Target, a SET domain-containing protein: MIEIKKSRYGRGIFATRTIQKGEMIHQAPVIVCPGDQYRKLKNTVLRNYYFNWGKNYDHVAIALGYGSLFNHSYSPNAMFENNLKEETVDFVALKTIKAGEEIFVNYNGDPDDKGPLWFDVW

Starting design, an 89-residue minibinder: QSPAEREKEKQAELKKIKKQIEGLIKSIAELKTALAQTKAALASGKAAGASGKEIAELKNYIFRLGRRIQRHEMNLLRARQDYADVAAQ

A model of the two together, with the target as the first chain:
Amino acid sequence: MIEIKKSRYGRGIFATRTIQKGEMIHQAPVIVCPGDQYRKLKNTVLRNYYFNWGKNYDHVAIALGYGSLFNHSYSPNAMFENNLKEETVDFVALKTIKAGEEIFVNYNGDPDDKGPLWFDVW
Amino acid sequence: QSPAEREKEKQAELKKIKKQIEGLIKSIAELKTALAQTKAALASGKAAGASGKEIAELKNYIFRLGRRIQRHEMNLLRARQDYADVAAQ
């Protein structure tokens, strides 16, 4: 369904076939960090790859599989949702995605949120 | 790396974090305004006999706005921590 390919900003996730609106693209298991370990991660390569996690976003999590490799867009073709029960980040298509297209999510979580990201692209 | 190079990198980083903080403050204020307006629209719609579908849509939007605010407030807290940590270097 998806593959890693070179994109403008490094690596990205691309559709290998048509993906339909509402289809589950990926269910990424996460490593949930105990407490808020943001300050321990921010000085590493992982500073731009963790997810806000928990009922009050007071934890951070690292997505495994393809989960941390989706690139950001304010006009996404997919969305993600934190599944606290299963400890996964669930990626779902917002619209039909053609084979060969890159899959983007809005890192703010809500696909309509135009606000700035909590980290800078360095 | 010379001390001058380190200081230049520090000041550049502080400037970027400050821009992020300013953007987050603005976004949070705008979201809180939208939330208050949507809550007022829900109250007015209930009083005017709005459909169950209309009420559910307004409630869903209130929930989504609340989650957006929570995310941005946590991001702001962390950005302020980053600024303080860099400034102390």

The binder met the target with two helices. Helix 1 lay against the target's C-terminal stretch, with binder E13 and K16 touching W122 and binder L24 resting on P116. Helix 2 crossed a more polar surface. At one end, its R64, R68 and H72 faced an acidic target loop containing D110, D112 and D113. Its middle lay over target N52, Y57 and D58, and farther along, binder R78, D82 and D85 met a patch formed by target D36, Y38, R39 and K42.

All structures and outcomes here were computed rather than measured, with effects on binding judged from the interfaces of predicted complexes. Each trial made one or two swaps in the baseline, meaning the best design up to that point, and was compared with it.

## Trial 1: R71N

The swap R71N, in the middle of helix 2, increased predicted affinity. The arginine had touched target Y57 and N108, hydrogen bonding to Y57 and to the backbone of N108. Asparagine gave up those bonds, stayed against Y57 and formed a new hydrogen bond with target N52. A short amide may have fitted this uncharged polar spot more comfortably than a long, charged side chain. R71N was carried forward.

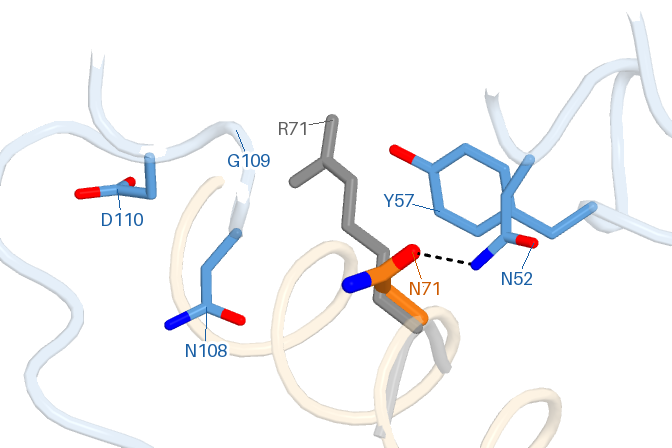
R71N near target N52, Y57 and N108, with the old side chain in gray, the new one in orange and target residues in blue. Here and below, any dashes link polar atoms that lie close in one sampled model; the text follows the consensus of the predictions, so the two can differ.

## Trial 2: Q70V

Next door, Q70V left the modelled interaction about as strong as before. Glutamine had rested against target Y57, and valine touched both Y57 and N56. One helical turn away, however, binder R67 lost its contact with Y57 and its hydrogen bond to the backbone of target K55. These changes may have offset each other, which is a reason to look beyond the swapped residue. The baseline kept Q70.

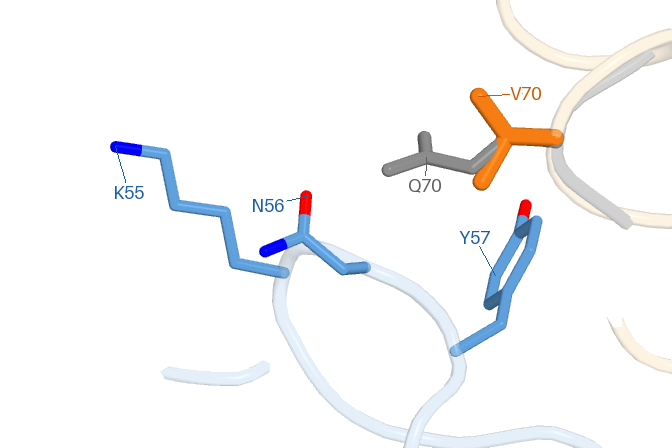
Q70V beside target K55, N56 and Y57.

## Trial 3: Q20F

On helix 1, Q20F produced a predicted gain. Glutamine had lain against target W118 and hydrogen bonded to its backbone. Phenylalanine could not make that bond, but its ring spread across target P116, L117, W118 and V121. Elsewhere, binder I17 came into contact with W118, and binder D82 gained a salt bridge with target R47.

This stretch of the target is largely nonpolar, so covering it with a hydrophobic ring was probably worth more than a hydrogen bond that water could also supply. Q20F joined R71N in the baseline.

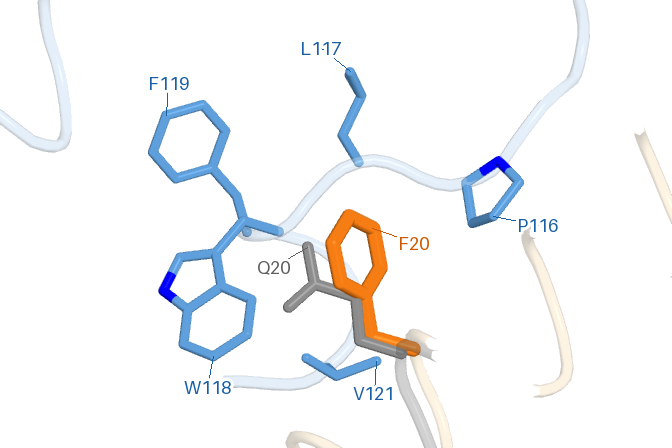
Q20F among target P116, L117, W118 and V121.

## Trial 4: S27I

Predicted affinity held steady with S27I, two turns farther along helix 1. Serine had only grazed target G115 and P116, whereas the larger isoleucine settled against G115. Glycine offers little besides backbone, so the added contact may have been too small to matter alone. The baseline did not change.

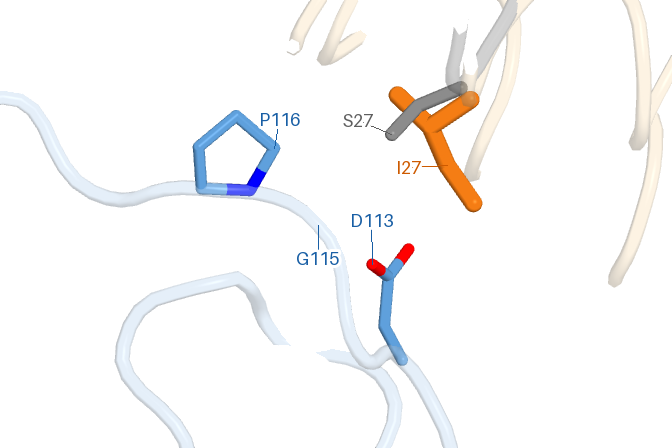
S27I near target D113, G115 and P116.

## Trial 5: D82K

Reversing a charge on helix 2 with D82K made no appreciable difference to predicted binding. Aspartate had touched and hydrogen bonded to target Y38 and formed salt bridges with K42 and R47. Lysine found no lasting partner, while binder R78 gained a hydrogen bond to the backbone of target Y57.

The contacts do not readily explain why so much could be given up at no cost. One possibility is that these polar pairings contributed little, as is common when they are exposed to water. D82 stayed.

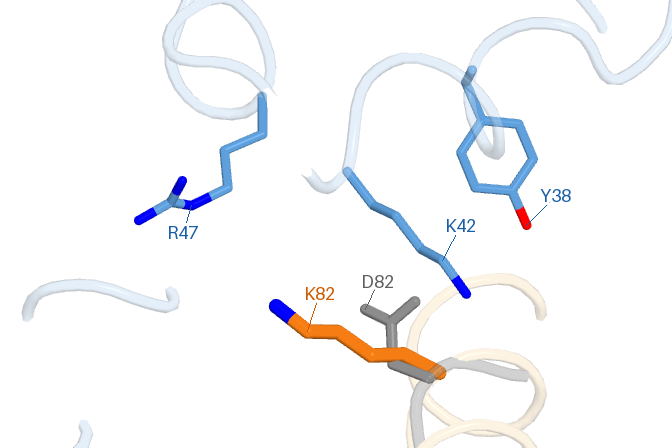
D82K with target Y38, K42 and R47.

## Trial 6: K16F and S27M

Together, the helix 1 swaps K16F and S27M gave neither a predicted gain nor a loss. Lysine had touched target W122, and phenylalanine added W118 and V121. Methionine lay against target K114 and G115, in a region that serine had scarcely reached. Binder H72 also picked up a contact with target N108. The wider coverage brought no evident benefit, and neither swap was retained.

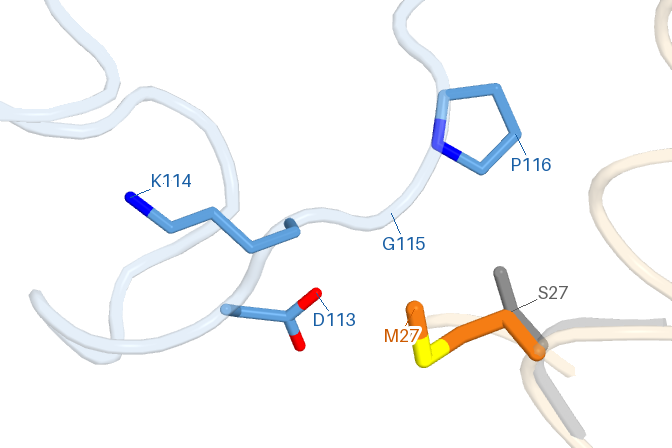
S27M alongside target D113, K114, G115 and P116.

## Trial 7: R68H

With R68H on helix 2, the modelled interaction became much weaker. In the baseline, arginine had stretched along target D110 and D113 and formed a salt bridge with D113. Histidine touched and hydrogen bonded to D110 but no longer reached D113. Binder R64 also lost its salt bridge to target D112. The shorter, stiffer and mostly neutral side chain may have upset the way this end of the helix sat on the acidic loop. The swap was dropped.

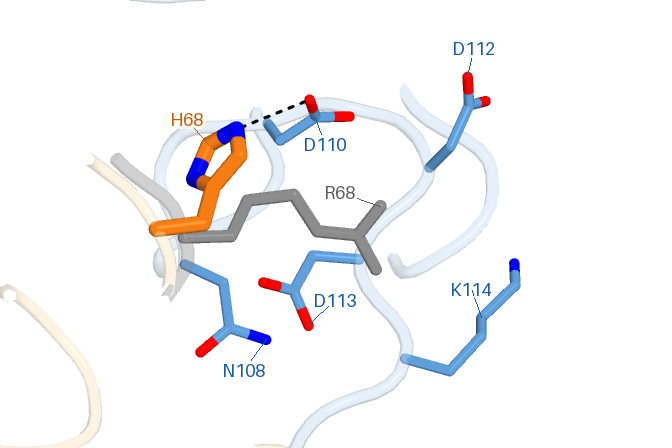
R68H facing target D110, D112 and D113.

## Trial 8: R68Q

A different swap at the same position, R68Q, left predicted affinity essentially unchanged. Glutamine lost arginine's salt bridge with target D113 but still lay against both D110 and D113. Loss of charge alone was therefore an unlikely explanation for the histidine result. A flexible side chain able to span both aspartates seemed to matter more. The baseline continued with R68.

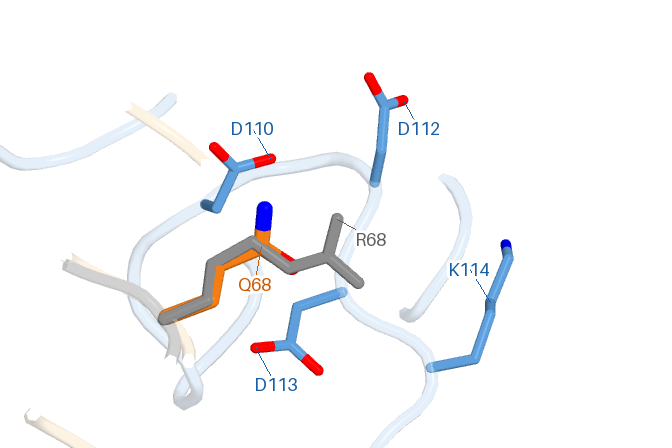
R68Q next to target D110, D112 and D113.

## Trial 9: K16M

K16M, on helix 1, yielded a predicted binder on a par with the baseline. Methionine, roughly as long as lysine but uncharged, preserved the contact with target W122 and added V121. On the other helix, binder R67 lost its hydrogen bond to target Y57, and binder D82 its salt bridge to target R47. As in trial 6, a more hydrophobic residue here showed no net advantage, and K16 remained.

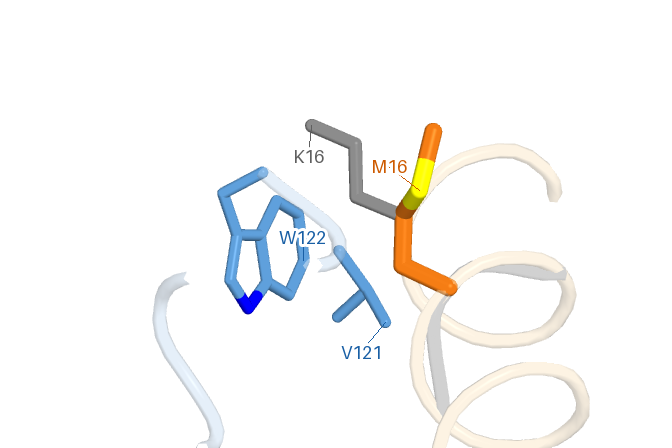
K16M by target V121 and W122.

## Trial 10: R68Q and Q81E

Pairing R68Q with Q81E on helix 2 had no clear effect on the modelled interaction's strength. Q68 again touched target D110 and D113 without arginine's salt bridge. Binder Q81 had only brushed target Y38, R39 and K42, and glutamate stayed on the fringe of R39 and K42. Its charge suited those basic residues in principle, but no salt bridge formed. Both swaps were set aside.

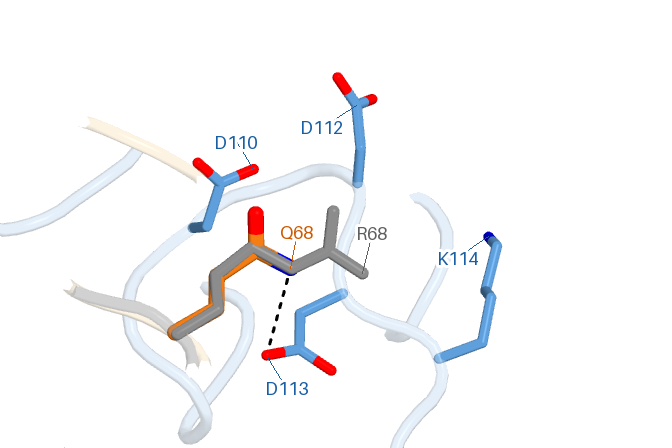
R68Q with target D110, D112, D113 and K114.

## Trial 11: D85E

Near the end of helix 2, D85E kept predicted affinity level. Glutamate, one methylene longer than aspartate, made the same salt bridges with target R39 and K42. R39 also gained a hydrogen bond with binder Q81 and a salt bridge with binder D82. The target's long basic side chains could probably adjust to either acid, and the extra pairings seemed to add little. The baseline retained D85.

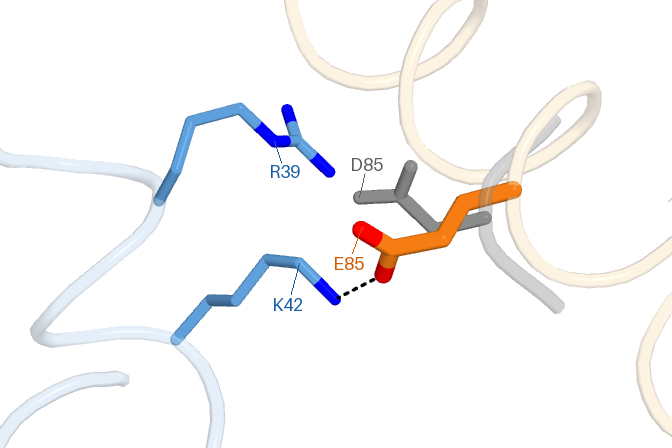
D85E opposite target R39 and K42.

## Trial 12: G23L and D85E

The combination of G23L and D85E was no better or poorer a predicted binder than the baseline. On helix 1, leucine made firm contact with target P116, which glycine had hardly reached. This time E85 paired with target K42 alone, where aspartate had also engaged R39. Binder D82 came to rest against K42 but lost its salt bridge to target R47. These small exchanges may have balanced out, and neither swap was kept.

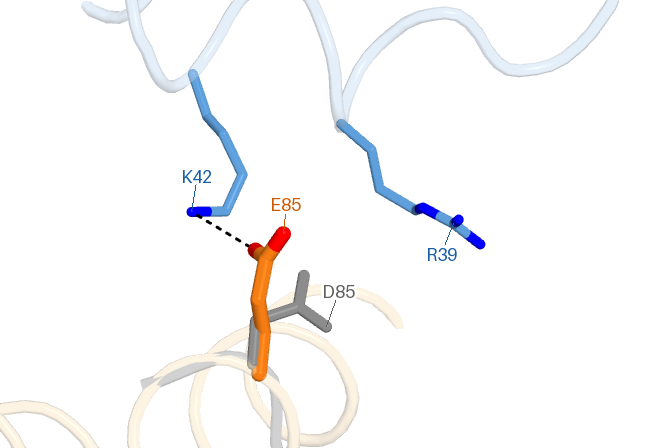
D85E near target R39 and K42.

## Trial 13: R64Y

R64Y, on helix 2, caused a large predicted loss. Arginine had formed salt bridges with both target D110 and D112, whereas tyrosine merely leaned on D110. Binder R67 lost its hydrogen bond to target Y57 and binder H72 its close packing with target D113, although binder E13 regained contact with target W122. A neutral ring apparently could not stand in for a positive group shared between two carboxylates. R64 stayed in place.

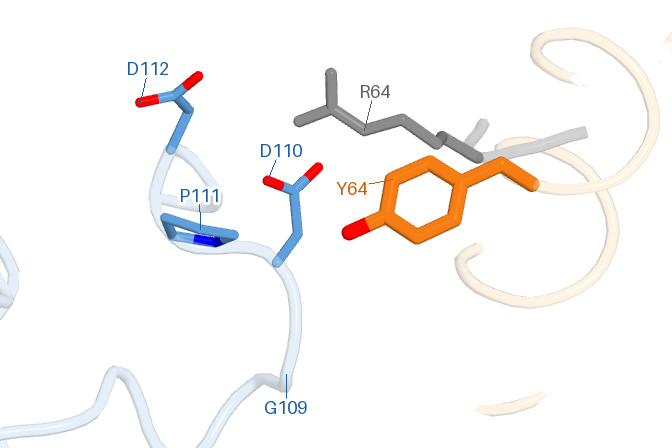
R64Y beside target G109, D110, P111 and D112.

## Trial 14: G23M

The modelled interaction was about equally strong with G23M. Where glycine had only skirted target P116, methionine reached from helix 1 to both P116 and V121. Far away, binder D82 lost its salt bridge with target R47. Together with trial 12, this suggested that position 23 had room for a sizeable nonpolar side chain but no need of one. Glycine was kept.

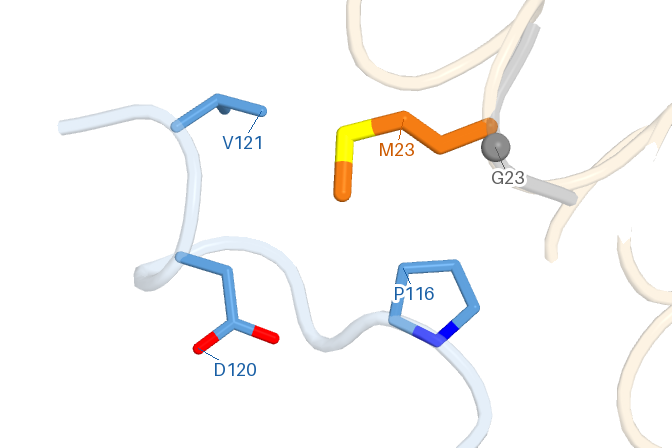
G23M with target P116, D120 and V121.

## Trial 15: R64E

Predicted affinity decreased sharply with R64E. Arginine's salt bridges to target D110 and D112 disappeared, and glutamate placed its negative charge close to that of D110. Binder R68 formed new salt bridges with both aspartates, but this did not make up the difference.

Repulsion probably contributed, yet neutral tyrosine had also fared badly. The simplest reading of both trials is that the loop favored a positive charge delivered from position 64 in particular. The swap was discarded.

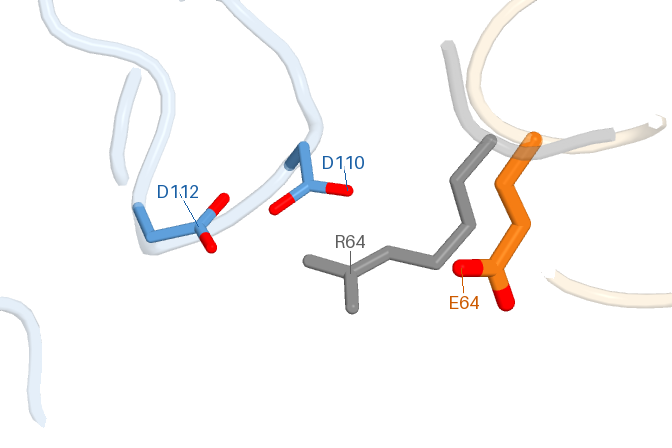
R64E facing target D110 and D112.

## Trial 16: S27I and R68M

Making S27I and R68M together gave a better predicted binder. Isoleucine rested on target G115 and P116, both of which serine had only skimmed. Methionine followed arginine's path along target D110 and D113, without the salt bridge. Binder R67 lost its hydrogen bond to target Y57.

S27I alone had been neutral and R68M was never tried alone, so the gain could not be assigned to either. The two nonpolar side chains met neighboring parts of one target loop and may have helped each other fit against it. Both entered the baseline, alongside Q20F and R71N.

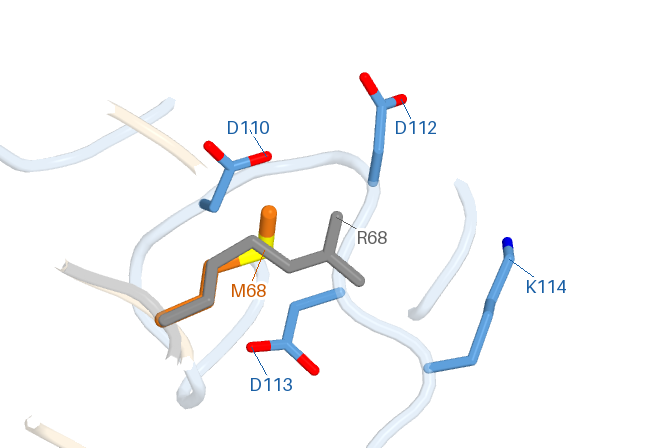
R68M alongside target D110, D112 and D113.

## Trial 17: L24Y

On helix 1, L24Y made the modelled interaction far weaker. Leucine had sat against target P116. Tyrosine kept that contact, added W118 and hydrogen bonded to the backbones of L117 and W118. Its binder neighbors changed too: F20 lost target P116 while gaining F119, I17 lost target W118, and K16 lost target W122. The bulkier ring seems to have made its own contacts at the expense of the fit along the rest of the helix. L24 was retained.

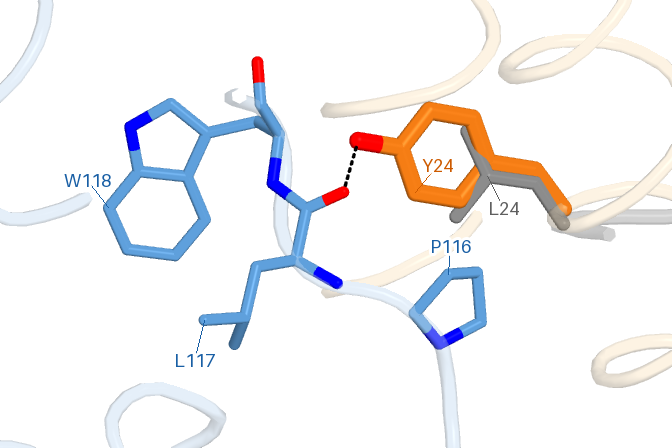
L24Y near target P116, L117 and W118.

## Trial 18: F20Y

Adding a hydroxyl through F20Y left predicted affinity about where it was. Like phenylalanine, tyrosine covered target P116, L117 and W118, though it no longer touched V121. The aromatic ring common to both was probably the useful feature, with the hydroxyl simply tolerated. The baseline kept F20.

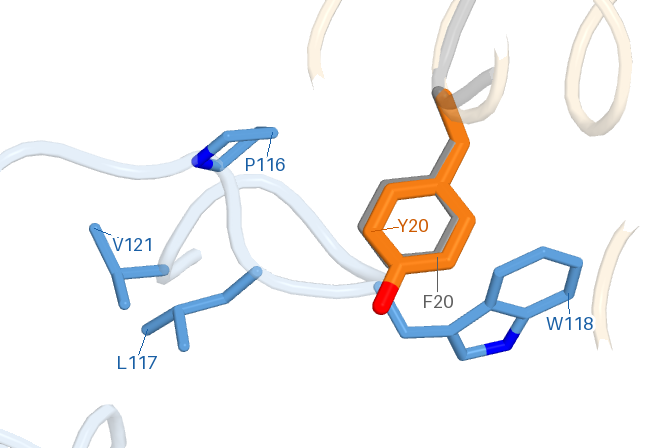
F20Y among target P116, L117, W118 and V121.

## Trial 19: K19V and L24Y

K19V combined with L24Y made a much poorer predicted binder. The long lysine on helix 1 had lain against target V121 and W122, while the short valine made no consistent contact. Tyrosine again reached beyond P116 to target W118 and bonded to the backbones of L117 and W118. Binder F20 traded target P116 and V121 for F119, binder K16 lost target W122, and binder Q70 gained a hydrogen bond to target N56.

L24Y had caused a large predicted loss by itself, so it was the likely cause here, and the effect of K19V remained uncertain. Neither swap was carried forward.

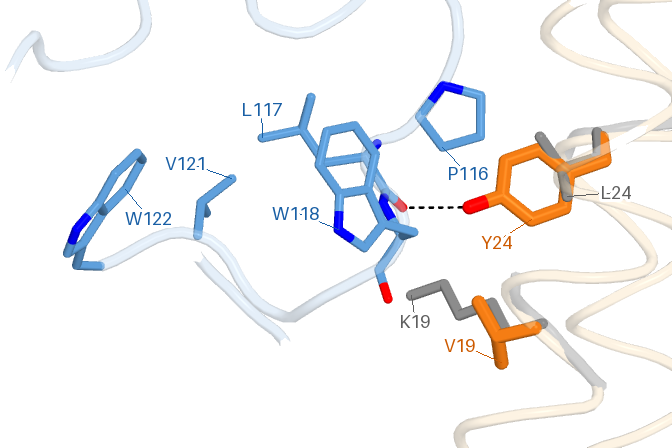
L24Y and K19V with target P116, L117, W118, V121 and W122.

## The resulting design

The best design overall came from trial 16 and carried Q20F, S27I, R68M and R71N. It was a far better predicted binder than the starting design, and its interface was modelled with confidence.

Final sequence: QSPAEREKEKQAELKKIKKFIEGLIKIIAELKTALAQTKAALASGKAAGASGKEIAELKNYIFRLGRMIQNHEMNLLRARQDYADVAAQ

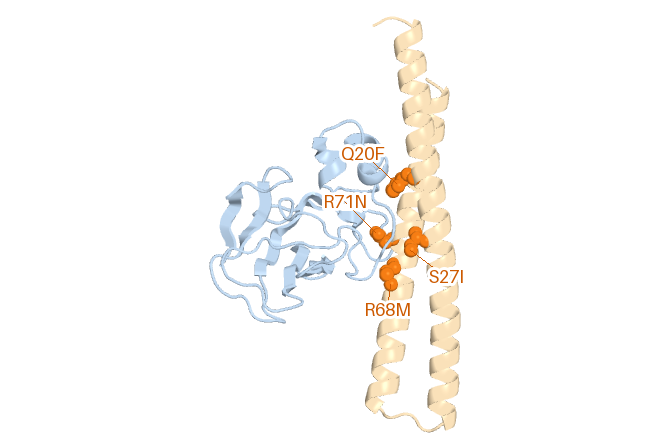
The whole final complex, with the target in pale blue, the binder in pale orange and side chains that differ from the start as orange spheres.

## What this target wants from a binder

Along the target's stretch from G115 to W122, the predictions favored well-fitted nonpolar contact from helix 1. That meant an aromatic ring at binder position 20 and leucine at 24, supported by K16, I17 and K19. Tyrosine at 24 was a swap to avoid despite its new hydrogen bonds, and extra hydrophobic bulk at 16 or 23 brought no predicted benefit.

At the acidic loop, the predictions strongly favored arginine at binder position 64, paired with target D110 and D112, over either tyrosine or glutamate. Position 68 appeared to need length and flexibility more than charge. Arginine and glutamine were comparable, methionine did best when accompanied by isoleucine at 27, and histidine was strongly disfavored.

Around target N52 and Y57, the models preferred asparagine to arginine at binder position 71. Binder H72, M74, N75 and R78 also formed part of the interface, though their importance was never tested by a swap. Acids at binder positions 82 and 85 complemented target R39, K42 and R47, but predicted affinity was insensitive to the swaps tried there. Overall, the predictions favored preserving the R64 salt bridges and the snug fit of helix 1 over simply adding contacts.